# Substitutions in a nanobody against a Brevundimonas TonB domain protein

The target was a TonB C-terminal domain-containing protein from Brevundimonas.

Target sequence: MLLLVMMSIVAFQETPPPAGAPATASVRWSAPPRAETPPKALQDKVSGAATLRCDFTSGSPTACRIIAENPVGYGFGMAALRATRSARAANGLDGLHEFSVAFEVR

Starting nanobody (VHH), numbered sequentially along the chain: EVKLVESGGGLVQPGGSLRLSCAASGFTFRNHFMGWYRQTPGKQRDLVADISPGGSTLYGDSVKGRFTISRDNTKNTVYLQMNSLKPEDTAVYYCAAPLGPYNADTYWGQGTQVTVSS

Predicted structure:
């Protein structure tokens, strides 16, 4: 199992906006979220994603909520929240924005 | 016990205004996102507006520019000012509090009916 090989793919998932999201552009990152695939997803070999809505202050996500997980039941939402701890958006982004964090398991 | 109580709905003419209120209790209001959603029979609940703990807002496309969400953390209350109302705004409006671990559980009020005549 190549457990960590997919952690850098988060940037590929920022191109298309999530289905059903408000008309908010994808976040451009100066430091992208560092996603660690949940253990259950690794065990079951399930890829997935979570959509977050975060309030940014000068590029820092200061408050976030989980909007969606696909699929549910693997902890992708919590893993995405943890991935935002060191994330920084480019150009001092402010305000409420949605984005997805992807997890690929091979 | 988490409790959300909506008020302020009613019948209004097209072009009119209403202000909805949602009184919240049973959780630390100022730490949480709050939102308004609406639903017509047979459809899913649609996002109307969301507001962060810090006051940042996000609106559904069909209401942007006409509706304003706000919050008063001293009264544990979230508001929706609805201006320039249209018949297509007719719906049950629900207050929403995404709570629980990592804001994953959404609590809902019982809803308040807004009817825009014609």
């Amino acid at each position: 199992m190549l457990l960590l090989v997919m952690m850098s793919i988060v940037a590929f998932q920022e191109t298309p906006p999530p289905a059903g999201a408000p008309a908010t552009a994808s976040v451009r990152w100066s430091a992208p979220p560092r996603a660690e695939t949940p253990p259950k997803a690794l065990q079951d070999k399930v890829s997935g994603a979570a959509t977050l809505r975060c309030d940014f202050t000068s590029g820092s996500p200061t408050a976030c909520r989980i909007i969606a997980e696909n699929p549910v039941g693997y902890g992708f939402g919590m893993a995405a929240l943890r991935a935002t701890r060191s994330a920084r958006a480019a150009n001092g982004l402010d305000g409420l924005h949605e984005f997805s964090v992807a997890f690929e398991v091979r | 016990e988490v409790k959300l109580v909506e008020s302020g709905g009613g019948l209004v003419q097209p072009g009119g205004s209403l202000r909805l209120s949602c009184a919240a209790s049973g959780f630390t209001f100022r730490n949480h996102f709050m939102g308004w959603y609406r639903q017509t029979p047979g459809k899913q609940r649609d996002l109307v507006a969301d507001i962060s703990p810090g006051g940042s807002t996000l609106y559904g496309d069909s209401v942007k520019g006409r509706f304003t969400i706000s919050r008063d953390n001293t009264k544990n209350t979230v508001y929706l000012q609805m201006n320039s109302l249209k018949p297509e705004d007719t719906a049950v409006y629900y207050c929403a509090a995404p709570l629980g671990p990592y804001n994953a559980d959404t609590y809902w009020g019982q809803g308040t009916q807004v009817t825009v005549s014609s």

Nothing was measured at the bench: every structure and outcome here was computed.

1. With F33L/S52R/Y59I, predicted binding fell far below that of the starting design, which remained the parent. Binder F33 in CDR1 had rested on target A63, C64, R65 and L96. In CDR2, S52 had hydrogen-bonded to target D55, while Y59 had no consistent partner. The variant could not be placed reliably, so the cause is uncertain: leucine may cover the patch less well than a ring, or arginine may not fit in the serine's space.

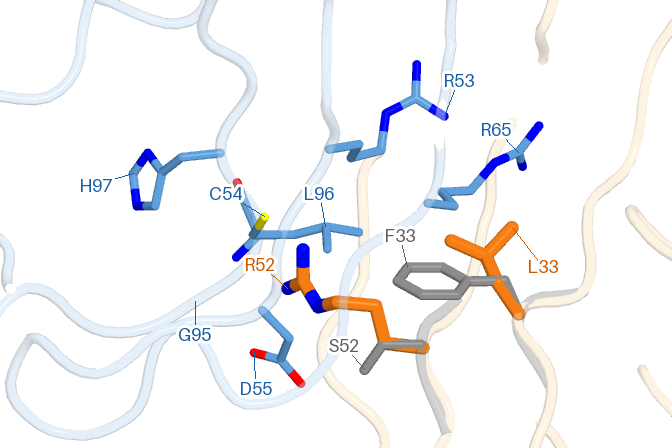
F33L and S52R overlaid on the parent's pose near target D55, R65 and L96, with old side chains in gray, new ones in orange and target residues in blue. Only one of the repeated predictions is pictured each time, with dashes for its possible hydrogen bonds; the text follows the consensus of the predictions, so the two can differ.

2. F33Y/Y102W/T106W underperformed the parent by a wide margin in silico and was dropped. In the binder's CDR3, Y102 had lain against the target's helical residues M78 and L81, and T106 had grazed target R65. All three substitutions added bulk, and no dependable binding mode emerged. Keeping positions 33 and 102 aromatic was not enough in this combination.

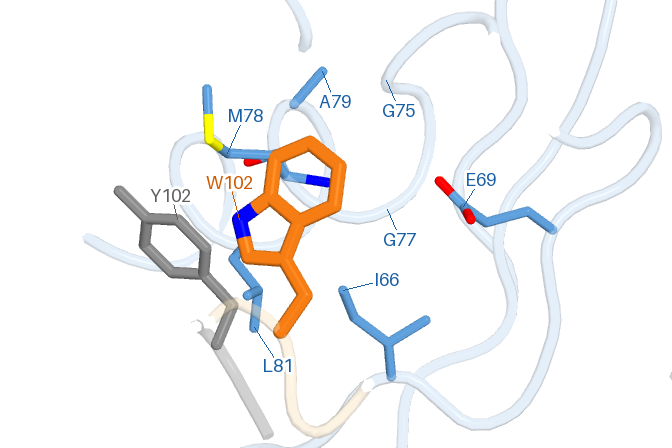
Y102W superimposed on the parent's pose, beside target I66, M78 and L81.

3. L58I/N103T/T106E made the modelled interaction much stronger, and this variant became the parent. Binder E106 formed a salt bridge with target R65, which threonine had only brushed, while I58 in CDR2 kept the leucine's packing against target R53 and L96. Binder T103 gave up the asparagine's hydrogen bond to the target C64 backbone and its packing on R65, and only skimmed target I66. The nanobody shifted, and its A104 settled onto I66. The new charge pair is the most plausible source of the gain, although it was not tested alone.

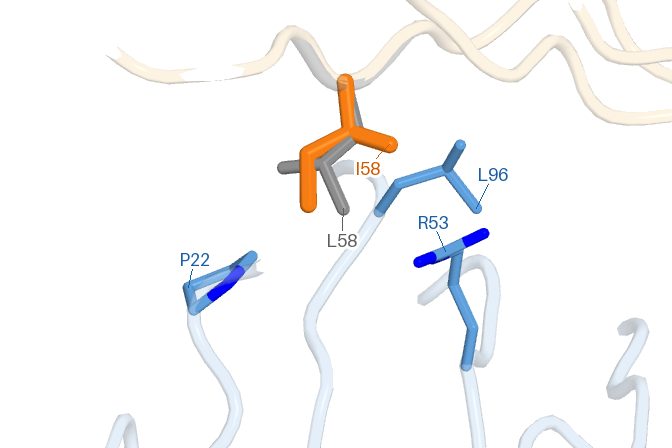
L58I with target P22, R53 and L96, the previous binder overlaid on the new pose.

4. The D50W/S56H/A104L variant was expected to be a far weaker binder than the new parent. In CDR2, D50 had formed salt bridges with target R53 and R65, and S56 had hydrogen-bonded to target D55. The model found no convincing arrangement. Replacing a small acid beside these arginines with a bulky neutral ring was probably costly, though the larger residues at binder positions 56 and 104 may have contributed.

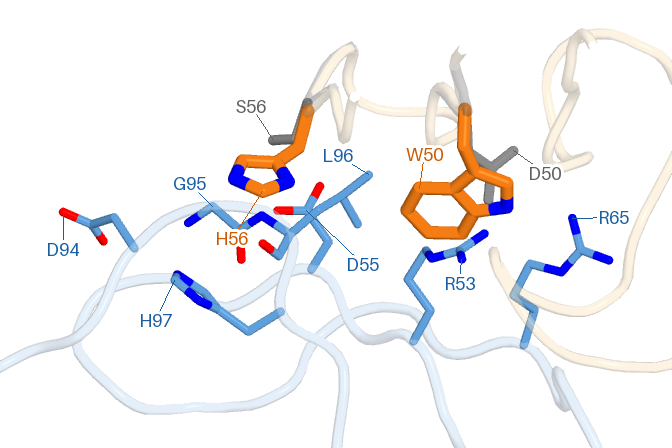
S56H and D50W placed on the parent's pose, near target R53, D55 and R65.

5. I58L/Y102D/A104P left the nanobody much less likely to bind, by the model, and without a reliable pose. Leucine at binder position 58 had already been accommodated in the starting design, and proline replaced the alanine lying on target I66. Y102D is the easiest to suspect, since it put a short, charged side chain where a ring had covered the hydrophobic target residues M78 and L81.

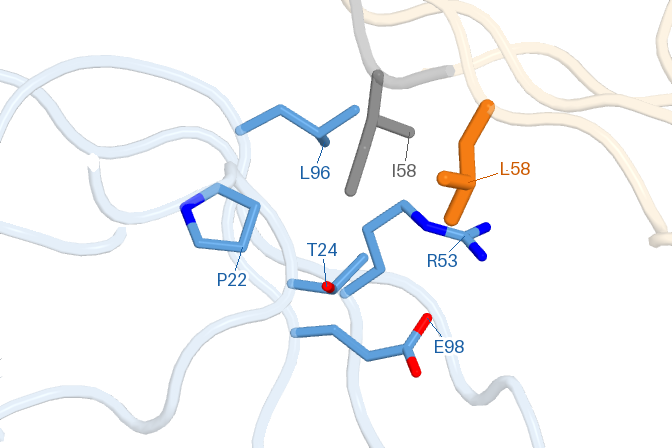
I58L alongside target P22, R53 and L96.

6. After P98Y/D105R/E106T, all in CDR3, predicted binding was sharply reduced. Binder Y98 packed against and hydrogen-bonded to target R65, but the E106 salt bridge to that arginine was gone. In the altered pose, binder R105 and T106 made only glancing contact with target A11 to E14. The new hydrogen bond apparently did not make up for the lost charge pair and the added positive charge.

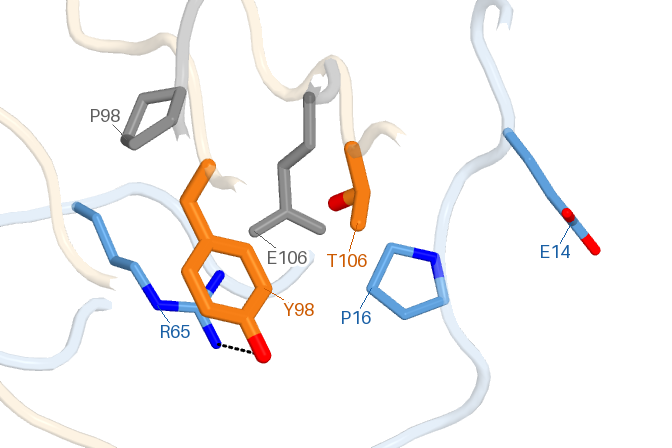
E106T and P98Y with target E14, P16 and R65.

7. T103D/A104F greatly weakened the modelled interaction. Binder F104 still sat against target I66, as alanine had, while D103 lost the threonine's light touch on that residue and the nanobody moved. These modest contact changes do not explain so large a drop.

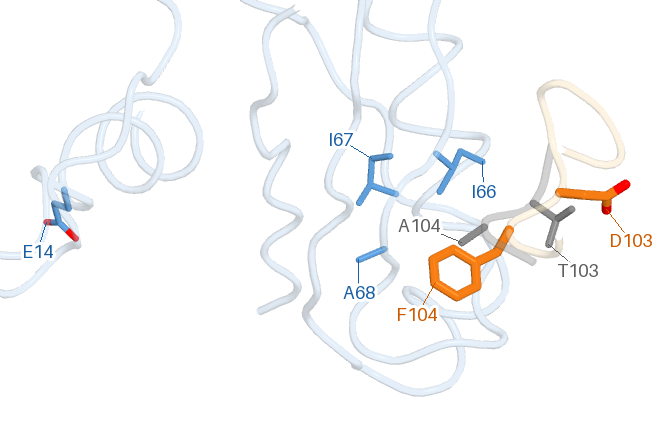
A104F and T103D next to target I66, I67 and A68.

8. In silico, D50N/Y102F fell far short of the parent, and its position on the target was uncertain. Both substitutions largely preserved shape. Asparagine removed the charge that binder D50 had offered to target R53 and R65, and phenylalanine removed the hydroxyl from the ring facing target M78 and L81. The charge seems the more serious loss, but the pair was not separated.

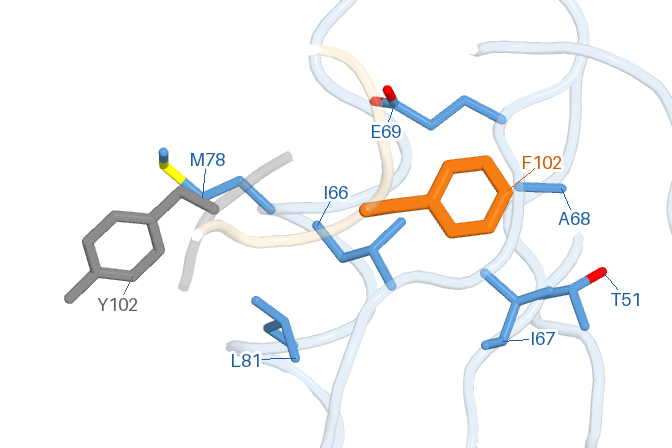
Y102F overlaid on the parent's pose among target E69, M78 and L81.

9. For G54R/T103F/D105L, predicted binding was reduced, and the parent stayed. In CDR2, where glycine had scarcely reached target D55, R54 made a salt bridge to it and hydrogen bonds to target T57 and the F56 backbone. Binder F103 leaned on target R65, and L105 found no lasting partner. However, the pose moved and binder A104 came off target I66. Extra polar contacts need not pay off, perhaps because ordering and desolvating a long charged side chain has its own cost.

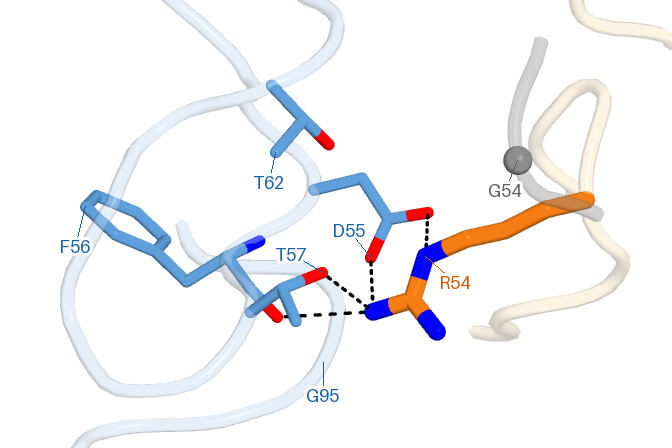
G54R with target D55, F56 and T57.

10. By the model, D50K/T103R was far less likely to bind, and no credible complex formed. Lysine reversed the charge at binder position 50, which had paired with target R53 and R65, and arginine added another positive charge where binder T103 had brushed target I66. Repulsion from the target's arginines is a reasonable inference.

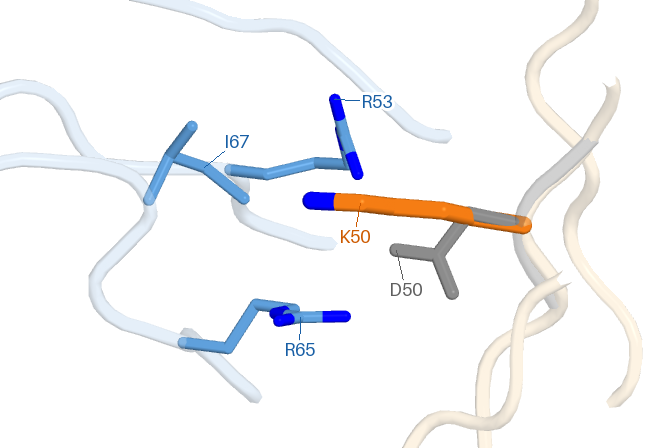
D50K superimposed on the parent's pose, with target R53, R65 and I67.

11. F33W/T103M/A104L heavily underperformed the parent in silico. Each substitution enlarged a binder side chain: F33 had been seated on target A63, C64, R65 and L96, while T103 and A104 had met target I66. Crowding could account for the result, but the predicted placement was too uncertain to show where.

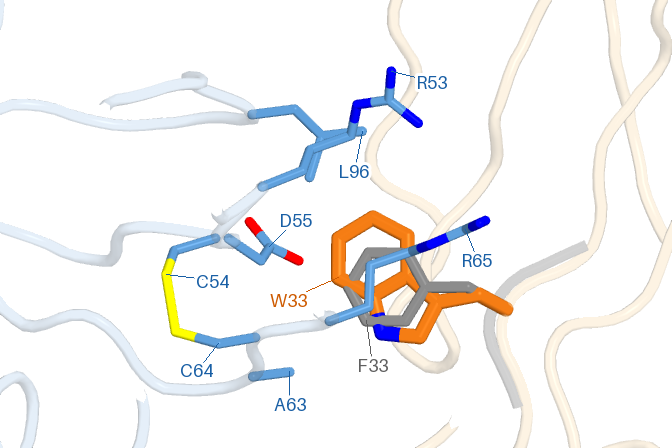
F33W near target A63, C64, R65 and L96.

12. With L99K/A104P, predicted binding improved, and both substitutions were carried forward in a new parent. Binder P104 kept the packing on target I66, position 99 had no persistent target contact before or after, and framework L47 gained contact with target P22. Proline may have stiffened CDR3 in a useful shape, or lysine may suit a position outside the interface better than leucine. A104P had also been present in round 5, which suggests that the loss there came from the accompanying substitutions.

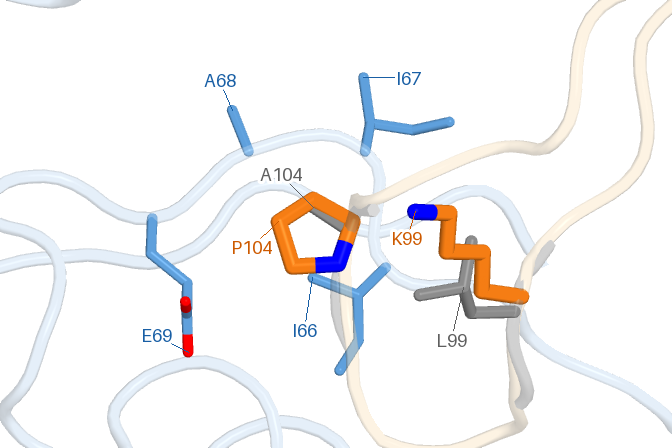
A104P and L99K with target I66, I67, A68 and E69.

13. The modelled interaction became much weaker with F33D/P98Q/Y102K, and no trustworthy pose remained. Charged side chains replaced binder F33, on the patch around target A63 and L96, and binder Y102, on target M78 and L81. Glutamine replaced the proline that now rested against target R65. Stripping away this much nonpolar surface probably left little to bury.

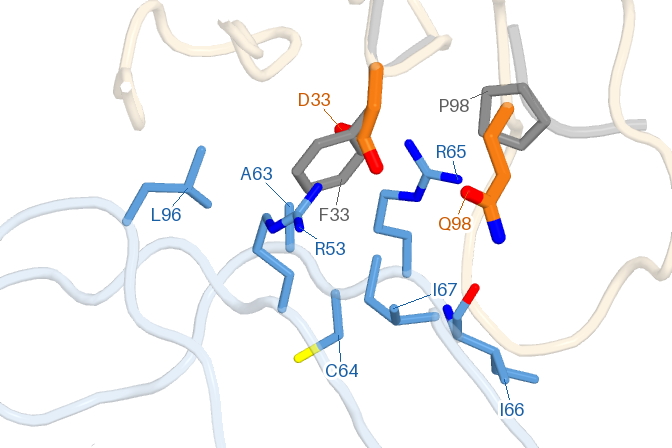
F33D and P98Q placed on the parent's pose near target A63, C64, R65 and L96.

14. F33M/S56G was expected to bind much more weakly than the parent. Binder M33 kept most of the phenylalanine's neighbours, losing target C64 and reaching R53 and D55. As the nanobody shifted, its Y37 and D50 gained contacts with target R65, but its L47 left target P22. Binder positions 52 and 56 both lost their hydrogen bonds to target D55, which suggests that the serines mattered, although the missing ring may have counted as much.

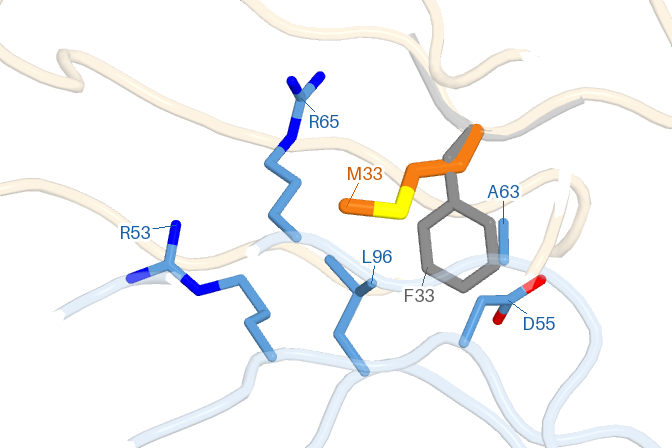
F33M with target R53, D55, A63, R65 and L96, the parent overlaid on the variant's pose.

15. S52N/Y59R/P98S cut predicted binding severely, leaving no well-defined complex. Binder S52 had hydrogen-bonded to target D55 and touched L96, Y59 had grazed target P22, and P98 had packed against target R65. Asparagine can also donate a hydrogen bond but may be too long for this site, and losing the proline may have loosened CDR3.

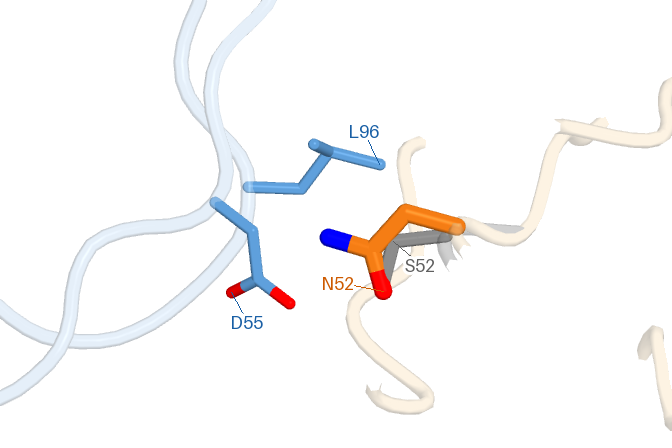
S52N overlaid on the parent's pose beside target D55 and L96.

16. A nanobody carrying D50W/P104L/E106W was much less likely to bind, according to the model, which could not settle on a placement. The tryptophans removed the binder acids that had paired with target R53 and R65, and leucine replaced the proline on target I66. Tryptophan can stack against arginine, but here it seems to have been a poor substitute for opposite charge.

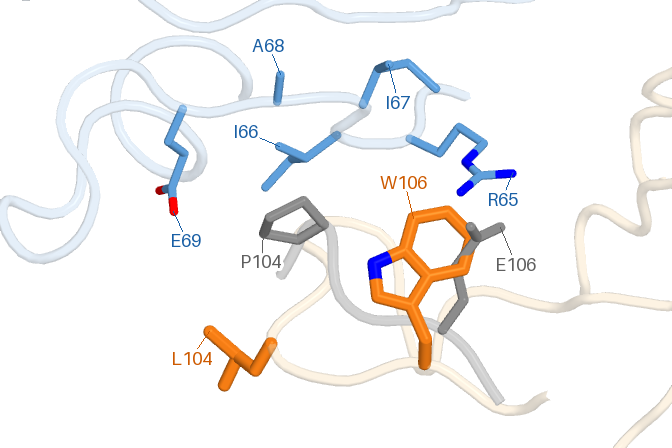
P104L and E106W superimposed on the parent's pose, near target R65, I66 and I67.

17. D50N/S52T performed far below the parent in silico and gave no reliable binding mode. Threonine kept a hydroxyl for target D55 but added a methyl group where binder S52 had fitted against target D55 and L96. As in round 8, asparagine could not reproduce the salt bridges from binder D50 to target R53 and R65. The repeat points toward that charge, although D50N was never tested alone.

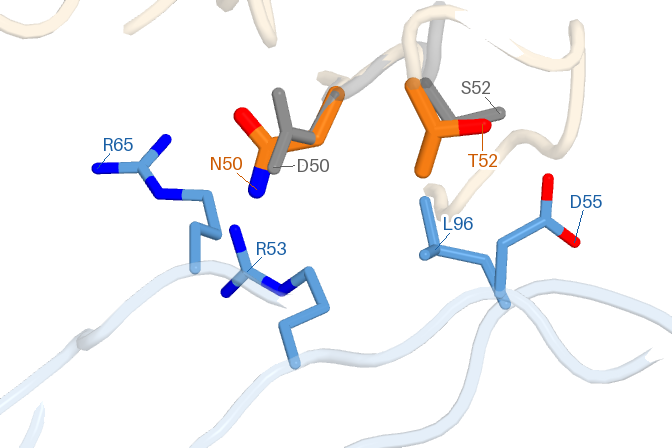
D50N and S52T placed on the parent's pose with target R53, D55, R65 and L96.

18. P98Q/Y102M made the modelled interaction far weaker, and the parent was retained. Flexible side chains replaced the binder's P98, which had lain on target R65, and Y102, which had covered target M78 and L81. With no dependable structure to inspect, one reading is that these sites need rigid shapes, which methionine lacks despite being hydrophobic.

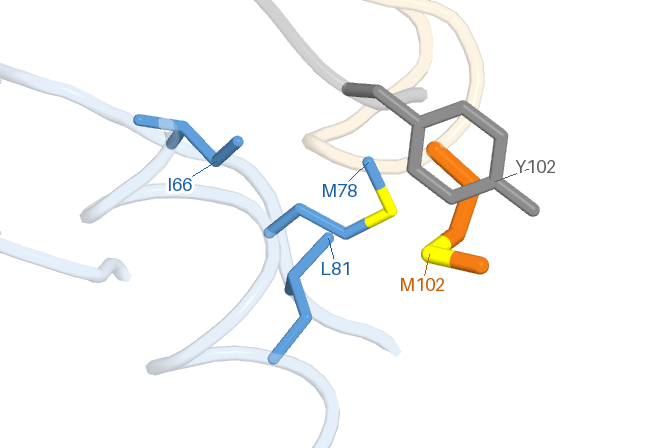
Y102M overlaid on the parent's pose beside target I66, M78 and L81.

The best design overall came from round 12 and carried L58I/L99K/N103T/A104P/T106E. It far outperformed the starting nanobody in silico, and its interface was predicted with moderate confidence.

Final sequence: EVKLVESGGGLVQPGGSLRLSCAASGFTFRNHFMGWYRQTPGKQRDLVADISPGGSTIYGDSVKGRFTISRDNTKNTVYLQMNSLKPEDTAVYYCAAPKGPYTPDEYWGQGTQVTVSS

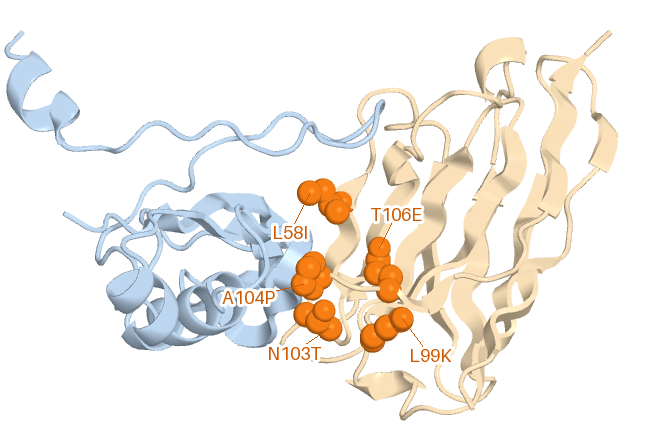
The whole final complex, with the target in pale blue, the binder in pale orange and side chains that differ from the start as orange spheres.

Against this target, the predictions favor acids facing the arginines on its strands: binder D50 toward target R53 and R65, and binder E106 toward R65. The neighbouring target D55 appears best served by small hydroxyl side chains, as at binder S52 and S56.

Around that polar centre, they favor closely fitting rings and nonpolar side chains. Binder F33 covered target A63, C64, R65 and L96, and binder Y102 covered the helical M78 and L81. Binder I58 met target P22, R53 and L96, while the compact prolines at 98 and 104 lay on target R65 and I66, respectively. At the edge, framework D46 and L47 rested on the target loop containing A19, G20 and P22.

The predictions argue against neutralizing or reversing the acids at 50 and 106, replacing the serines at 52 and 56, exchanging F33, P98 or Y102 even for related residues, and putting bulky side chains at 103 or 104. Every round combined substitutions, so these preferences are inferred from patterns across variants rather than from isolated effects.